# Side-chain substitutions in an antibody Fv against an Azospirillum antitoxin

The target, an antitoxin from Azospirillum or one domain of it: MATRHEDSPEHKKAHDLAEQALDKAAGGDPRKARDLIEEAKSIDPKIGEEMAREAAEDQKKADKFVDKTDR

The starting Fv, numbered sequentially along each chain: VH: QVQLQESGPGLVKPSETLSLTCTVSGFSSSYVIVSWIRQPPGKGLEWIGYISSSGNTDFHSPLKSRVTISVDTSKNQFSLKLSSVTAADTAVYYCAKAGGILTKDGRLKIGFAYWGQGTLVTVSS VL: DIQMTQSPSSLSASVGDRVTITCRASENLDGYLAWYQQKQGKAPKLLLYAADNLRDGVPSRFSGSGSGTDYTLTISSLQPEDFATYFCQHHYIGPQTFGQGTKLEIK

The predicted pose of the binder on its target:
């Protein structure tokens, strides 16, 4: 029953709240989005860093802004 | 590798329904928000609407009565339907996704970092 | 819906020039403004988000500024690869509309 930090119910909830914050921002409610981020951070203070690592990994898997044809 | 890819018919007759699918793959998160944007040839970008994995939607007001956006989360497929089309609906249609918009300190910074290649839909008899 | 107006609609410039493009919103955006570059036949590419935050990998000659309803994109020293159409977009309240675009052409 021992879980790593990434597998805990608290961590999963914080991650879900951070993703819901993105949904609220996309839907035109940036204030609710900020509230949800603050709630996520209160549950897991490192959630922002984790989300940034996920975004950086996704960016590595994508075409870069400057490609060879643009140089 | 991350990807968005639009698919659907390139030719639609007036008064019919335009139907497109965006397939999303390779992203670290399973929670996905897809927006649809179109661009008439030689003209600017028009945001159509969005849908999230949870089914939340909103639409550009002039199009709202003709637009349906839906999601099949088991396939990561996001669909756009635009009814009663006319020649004014001829455009390149894109799907797009916001990127790594959360800073290390948790601030929200939003922009469409990921786009499909676009698909031209022509409305013609 | 918030209306976004860019100016100029087009402009001609030379390599090495400093270029400024403006975007005006019909309502306060509270800094929730993105800029895109689009080359003909390609999808737009994100340059900046949140008014003044450069997307990773975008050259530092691109910068953004502004607040409220008025925002600017600046290219400090224009390069040959910068000739494109530029769009602003808000990510604030309601439908996330684009400006009409600014076409930047070689003089």
């Amino acid at each position: 029953m021992a879980t790593r930090h990434e597998d805990s119910p608290e961590h999963k909830k914080a991650h879900d709240l951070a993703e819901q914050a993105l949904d609220k921002a996309a839907g035109g409610d940036p204030r609710k989005a900020r509230d949800l981020i603050e709630e996520a951070k209160s549950i897991d203070p490192k959630i922002g860093e984790e989300m940034a690592r996920e975004a950086a990994e996704d960016q590595k898997k994508a075409d870069k802004f400057v490609d060879k044809t643009d140089r | 590798q991350v990807q968005l890819q639009e698919s659907g018919p390139g030719l639609v007759k007036p008064s019919e329904t335009l139907s497109l699918t965006c397939t999303v793959s390779g992203f670290s998160s399973s929670y996905v928000i897809v927006s649809w944007i179109r661009q008439p040839p030689g003209k600017g970008l028009e945001w159509i609407g969005y849908i999230s994995s949870s089914g939340n939607t909103d639409f550009h007001s002039p199009l709202k009565s003709r637009v349906t956006i839906s999601v099949d989360t088991s396939k990561n497929q996001f669909s756009l339907k635009l009814s009663s089309v006319t020649a004014a609906d001829t455009a390149v249609y894109y799907c797009a996704k916001a990127g790594g918009i959360l800073t290390k300190d948790g601030r929200l910074k939003i922009g469409f970092a990921y786009w499909g290649q676009g698909t031209l839909v022509t409305v013609s008899s | 819906d918030i209306q976004m107006t860019q100016s100029p609609s087009s402009l001609s410039a030379s390599v090495g020039d400093r270029v400024t493009i403006t975007c005006r919103a019909s309502e306060n955006l509270d800094g929730y403004l993105a800029w895109y570059q689009q080359k003909q036949g390609k999808a737009p590419k994100l340059l900046l988000y949140a008014a003044d935050n450069l997307r990773d990998g975008v050259p530092s000659r691109f910068s953004g500024s502004g607040s409220g309803t008025d925002y600017t994109l600046t290219i400090s020293s224009l390069q040959p690869e910068d000739f494109a159409t530029y769009f602003c977009q808000h990510h604030y309240i309601g439908p996330q509309t684009f400006g009409q675009g600014t076409k930047l052409e070689i003089k």

All structures and outcomes described here are computed predictions, unverified by experiment.

## Trial 1: VH F27L and Y114V

VH F27, in CDR-H1, lay against target D58. VH Y114, in CDR-H3, touched target D58 and A62 and hydrogen-bonded to the Q59 backbone. In the prediction, the pair appeared to compromise binding. L27 still reached D58, but V114 kept only A62. The lost tyrosine hydrogen bond may have mattered, though neither substitution was tested alone.

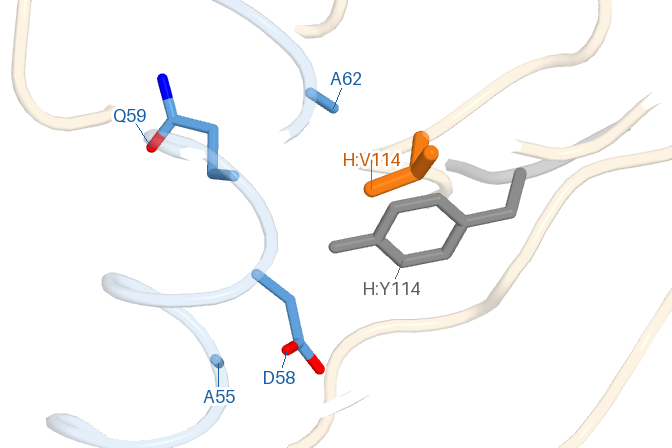
VH Y114V near target D58, Q59 and A62, with the old side chain gray, the new one orange and target residues blue. Each close-up shows one of several predicted models, with close polar atoms joined by dashes; the text counts only contacts that most of the models share.

## Trial 2: VH F27Y

This substitution added a hydroxyl to the ring resting on target D58. Given F27Y, the model expected greatly diminished binding. It could not place the Fv reliably, so no contacts explained the loss.

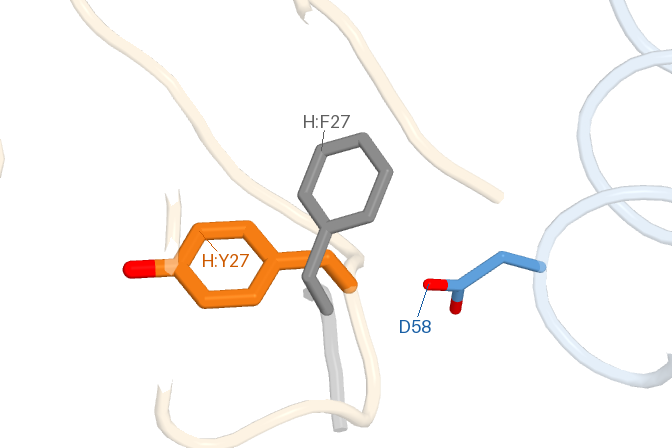
VH F27Y with target D58.

## Trial 3: VL Y32L and I93Y

VL Y32 (CDR-L1) and I93 (CDR-L3) both leaned on target P30. Modelled against the target, the variant showed essentially no change in affinity. Both new residues retained P30, and Y93 added a hydrogen bond to target R31. The proline seemed to accept either aliphatic or aromatic partners.

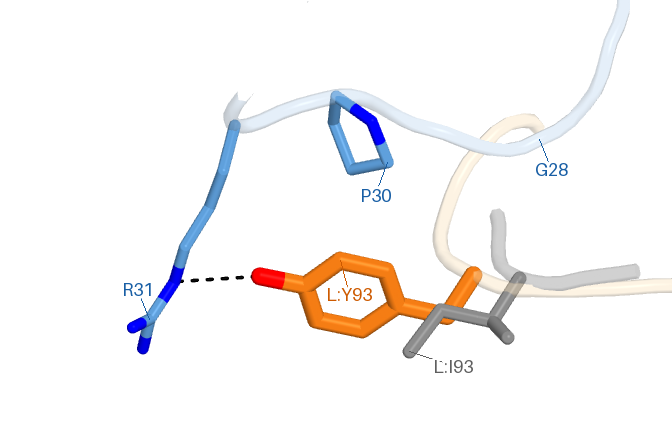
VL I93Y with target G28, P30 and R31.

## Trial 4: VL I93V

Valine shortened the side chain touching target P30 by one carbon. The substitution appeared neutral for predicted binding. V93 lost P30 and only grazed target G28, suggesting that this proline contact contributed little.

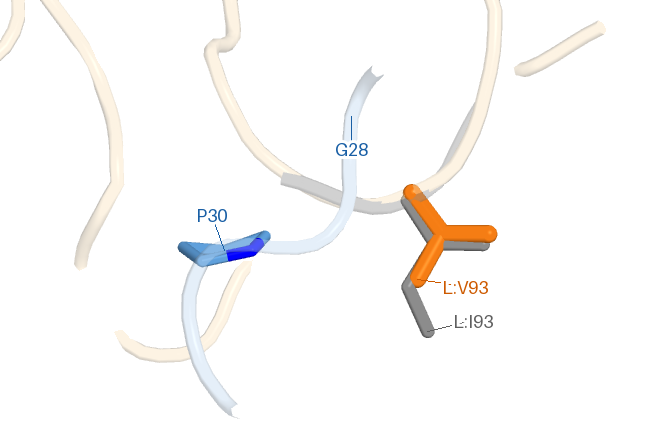
VL I93V with target G28 and P30.

## Trial 5: VH F27K

Lysine put a positive charge in place of the ring beside target D58. The model expected weaker binding. K27 made a backbone hydrogen bond to target K61 but no salt bridge to D58, and VH V2 lost target D58 and A62. The ring may have helped organize this corner of the interface.

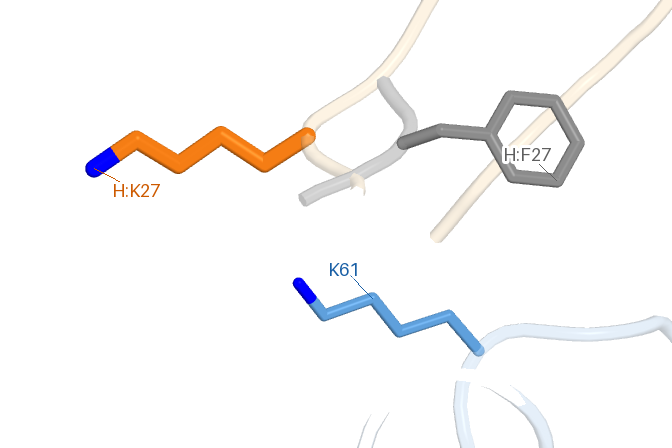
VH F27K with target K61, the old binder laid onto the new pose.

## Trial 6: VH G106V and VL Y92R

VH G106, in CDR-H3, brushed target I37 and K41, while VL Y92, in CDR-L3, rested on target P30. This variant showed a large loss in predicted affinity. No dependable binding geometry emerged, and the damage could not be assigned to either substitution.

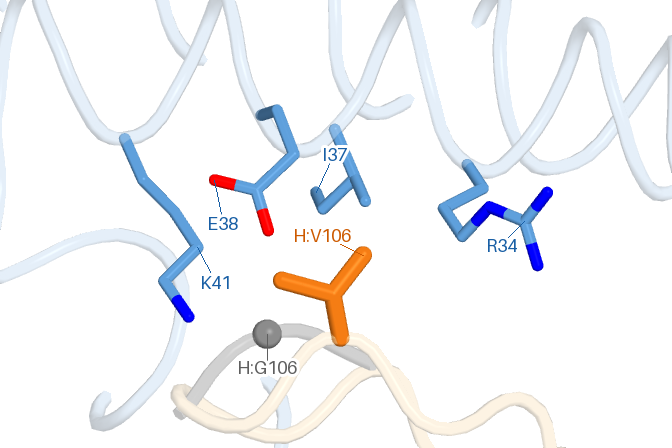
VH G106V with target R34, I37, E38 and K41.

## Trial 7: VH Y50Q

VH Y50, in CDR-H2, covered target A26 and G27. In the prediction, glutamine appeared to impair binding. Q50 retained only A26. Alanine and glycine leave a helix surface exposed, and a smaller, polar side chain probably covered it less well.

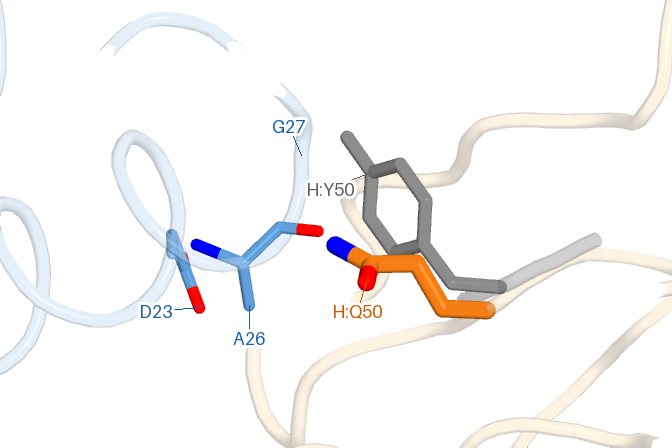
VH Y50Q with target D23, A26 and G27.

## Trial 8: VH G26M and VL I93N

VH G26, in CDR-H1, lightly touched target D58 and K61, and VL I93 met target P30. Given both substitutions, the model expected diminished binding. M26 merely skimmed K61, N93 left P30, and VH V2 lost its backbone hydrogen bond to K61. Since I93V had given up P30 harmlessly, G26M was the likelier cause, although it was not isolated.

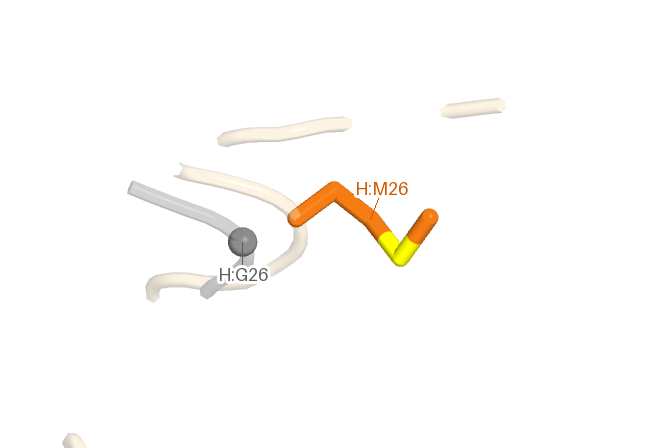
VH G26M, with no target residue close enough to be drawn.

## Trial 9: VH Y31H and S54R

VH Y31, in CDR-H1, contacted target E19 and D23, hydrogen-bonding to the latter. VH S54, in CDR-H2, only grazed D23. The variant showed a gain in modelled affinity and became the current lead, carrying both substitutions forward.

H31 kept E19 and the D23 hydrogen bond and also reached target L22. R54 formed salt bridges with target D16 and E19. These acids lie one helical turn apart, where a long cationic side chain can span both. That was a plausible source of the gain, but the two substitutions were not separated.

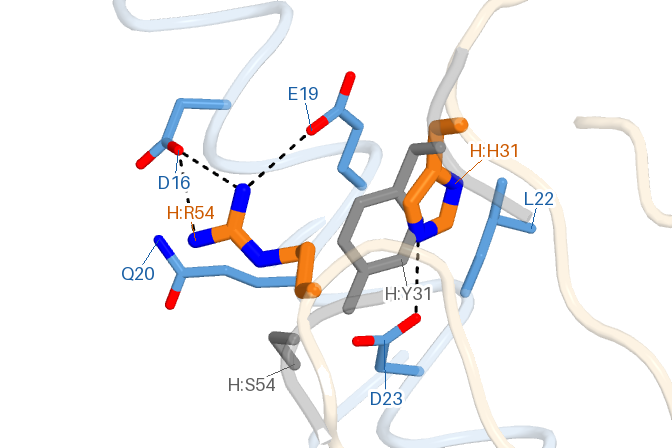
VH Y31H and S54R with target D16, E19, L22 and D23.

## Trial 10: VH F27L and S28G

VH F27 touched target D58, while VH S28 hydrogen-bonded to it through backbone and side chain and contacted target E54. The pair appeared to weaken predicted binding relative to the current lead. Neither new residue maintained a target contact. Glycine removed a hydroxyl suited to the carboxylate and may also have loosened the loop.

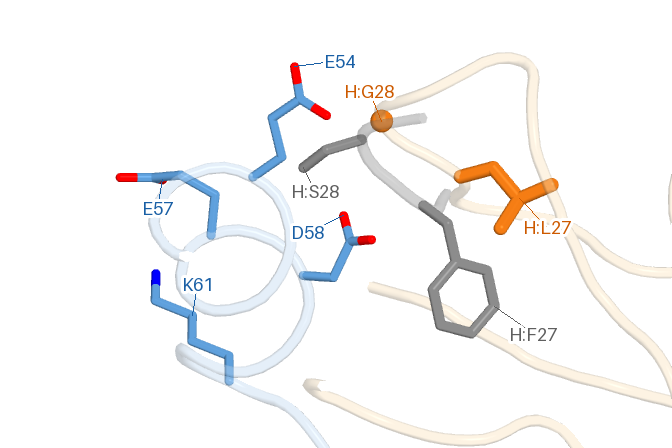
VH S28G and F27L with target E54, D58 and K61.

## Trial 11: VH N56L and G106I

VH N56, in CDR-H2, hydrogen-bonded to target D23, and VH G106 lay at the fringe of target R34 and K41. The model expected much weaker binding. L56 still touched D23 but could not hydrogen-bond to it, while I106 met target I37. A nonpolar group against the carboxylate, or a β-branched residue straining CDR-H3, could have been responsible.

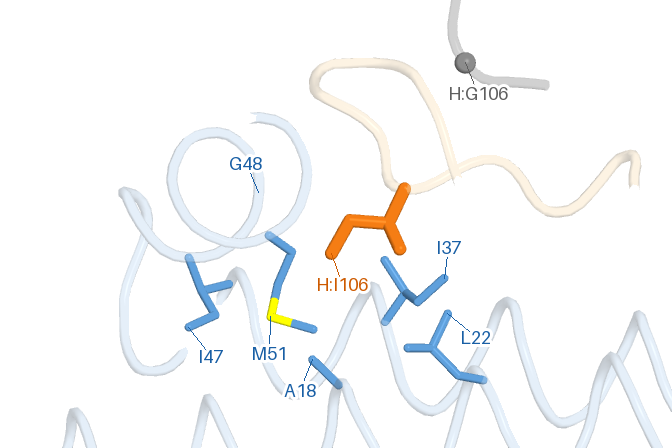
VH G106I with target L22, I37 and M51, the old binder laid onto the new pose.

## Trial 12: VL Q96I

VL Q96, in CDR-L3, hydrogen-bonded to the backbone of target A25. The isoleucine variant showed about the same computed affinity and was not retained. I96 made no lasting target contact, so the hydrogen bond was apparently dispensable.

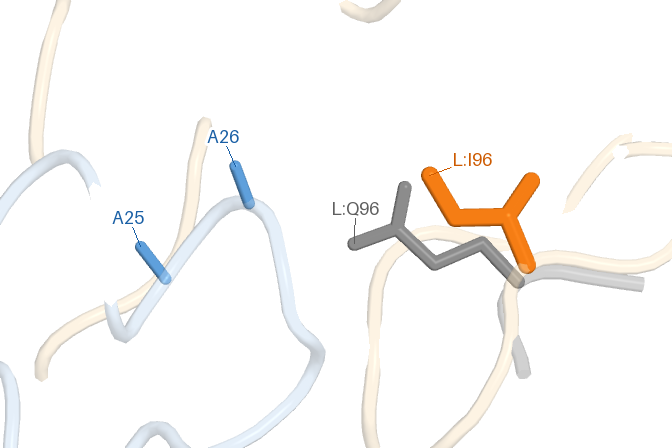
VL Q96I with target A25 and A26.

## Trial 13: VH F27N and S52N

VH F27 lay against target D58, and VH S52, in CDR-H2, hydrogen-bonded to target D23. In the prediction, the pair appeared to compromise binding severely. N52 preserved its hydrogen bond, whereas N27 disengaged and VH V2 again lost target D58 and A62. This resemblance to F27K pointed toward position 27, without clearing S52N.

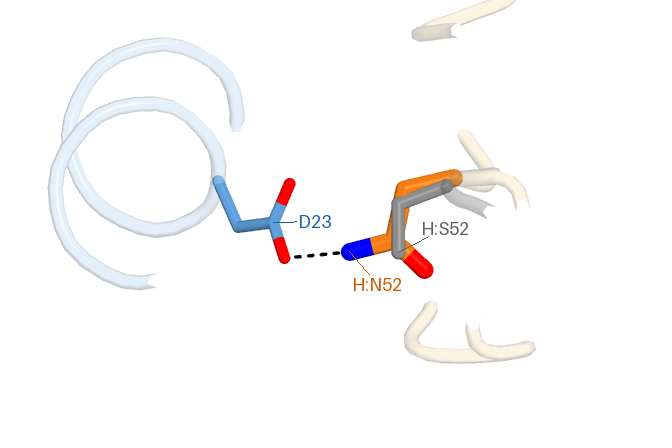
VH S52N with target D23.

## Trial 14: VH Y50M

Methionine replaced the ring covering target A26 and G27. The model expected essentially unaltered binding, and the current lead kept its tyrosine. Unlike glutamine, M50 retained both contacts, suggesting that nonpolar coverage mattered more than aromaticity.

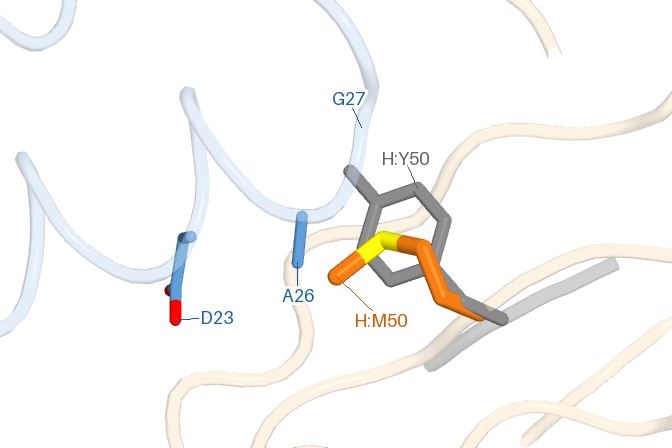
VH Y50M with target D23, A26 and G27.

## Trial 15: VH L102I

VH L102, in CDR-H3, nestled against target I37 and M51. The variant showed no appreciable change in predicted affinity, and leucine stayed. I102 kept I37 and exchanged M51 for target A18 and L22. This hydrophobic patch seemed to accommodate either isomer.

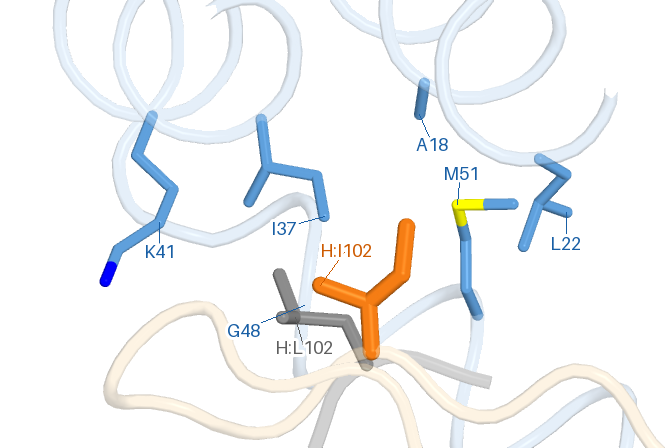
VH L102I with target A18, L22, I37 and M51.

## Trial 16: VH G106N

Asparagine replaced the glycine that skirted target R34 and K41. The substitution appeared to boost predicted binding and was carried into the current lead.

N106 contacted target I37, E38 and K41 and hydrogen-bonded to K41. VH L108 gained target A21 and L22, although VH R107 came near the like-charged target R34. Asparagine suits a partly charged surface and tolerates many backbone conformations typical of glycine. Valine and isoleucine offer neither advantage, which may explain the contrast, though both had been tested with a second substitution.

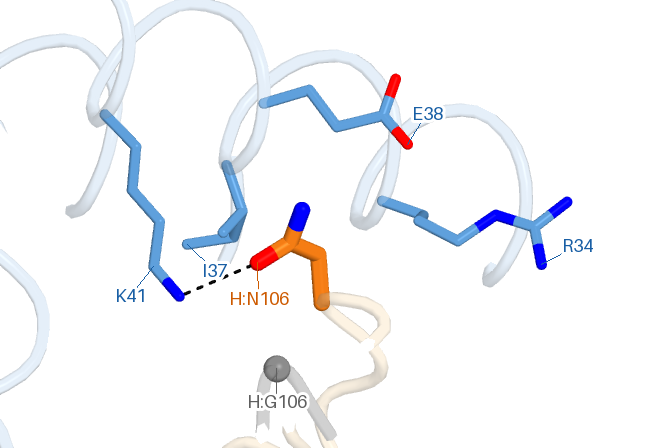
VH G106N with target R34, I37, E38 and K41.

## Trial 17: VH H31S

VH H31 touched target E19 and L22 and hydrogen-bonded to target D23. Given H31S, the model expected diminished binding, and histidine was retained. S31 kept only E19, probably being too short to span the site. New hydrogen bonds from VH S29 to E19 and VH Y50 to D23 evidently did not compensate.

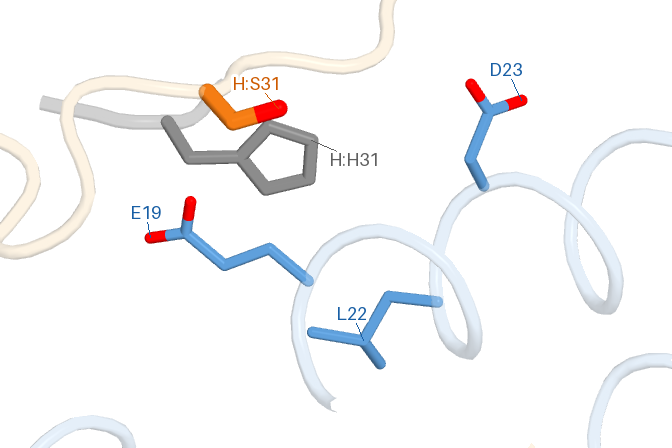
VH H31S with target E19, L22 and D23.

## The final design

The best design came from trial 16 and carried VH Y31H, S54R and G106N, with VL unchanged. Its interface was modelled with confidence, and its predicted binding was far better than that of the starting Fv.

Final sequence: VH: QVQLQESGPGLVKPSETLSLTCTVSGFSSSHVIVSWIRQPPGKGLEWIGYISSRGNTDFHSPLKSRVTISVDTSKNQFSLKLSSVTAADTAVYYCAKAGGILTKDNRLKIGFAYWGQGTLVTVSS VL: DIQMTQSPSSLSASVGDRVTITCRASENLDGYLAWYQQKQGKAPKLLLYAADNLRDGVPSRFSGSGSGTDYTLTISSLQPEDFATYFCQHHYIGPQTFGQGTKLEIK

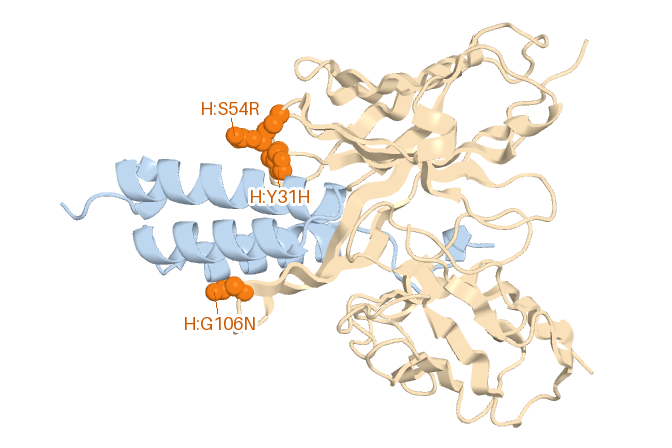
The final complex, with the target pale blue, the binder pale orange and the side chains that differ from the start as orange spheres.

## What the target wants from a binder

Along the acidic helix bearing target D16, E19 and D23, the predictions favored a cation and hydrogen-bond donors: arginine at VH 54, histidine over serine at VH 31, and the original VH S52 and N56. Target A26 and G27 preferred broad, largely nonpolar cover from tyrosine or methionine at VH 50. Around target I37, leucine or isoleucine served at VH 102, while the adjoining charged edge at E38 and K41 favored asparagine at VH 106.

Near target D58, the predictions favored keeping VH G26, F27, S28 and Y114. Every variant that replaced F27 fared worse, even with tyrosine. VL 32, 93 and 96 were more tolerant, and the VL framework contacts with target F65 went untested.

The predictions argued against disturbing the D58 corner or placing glutamine at VH 50. With less certainty, because they were tested only in pairs, they also disfavored β-branched residues at VH 106, leucine at VH 56 and arginine at VL 92.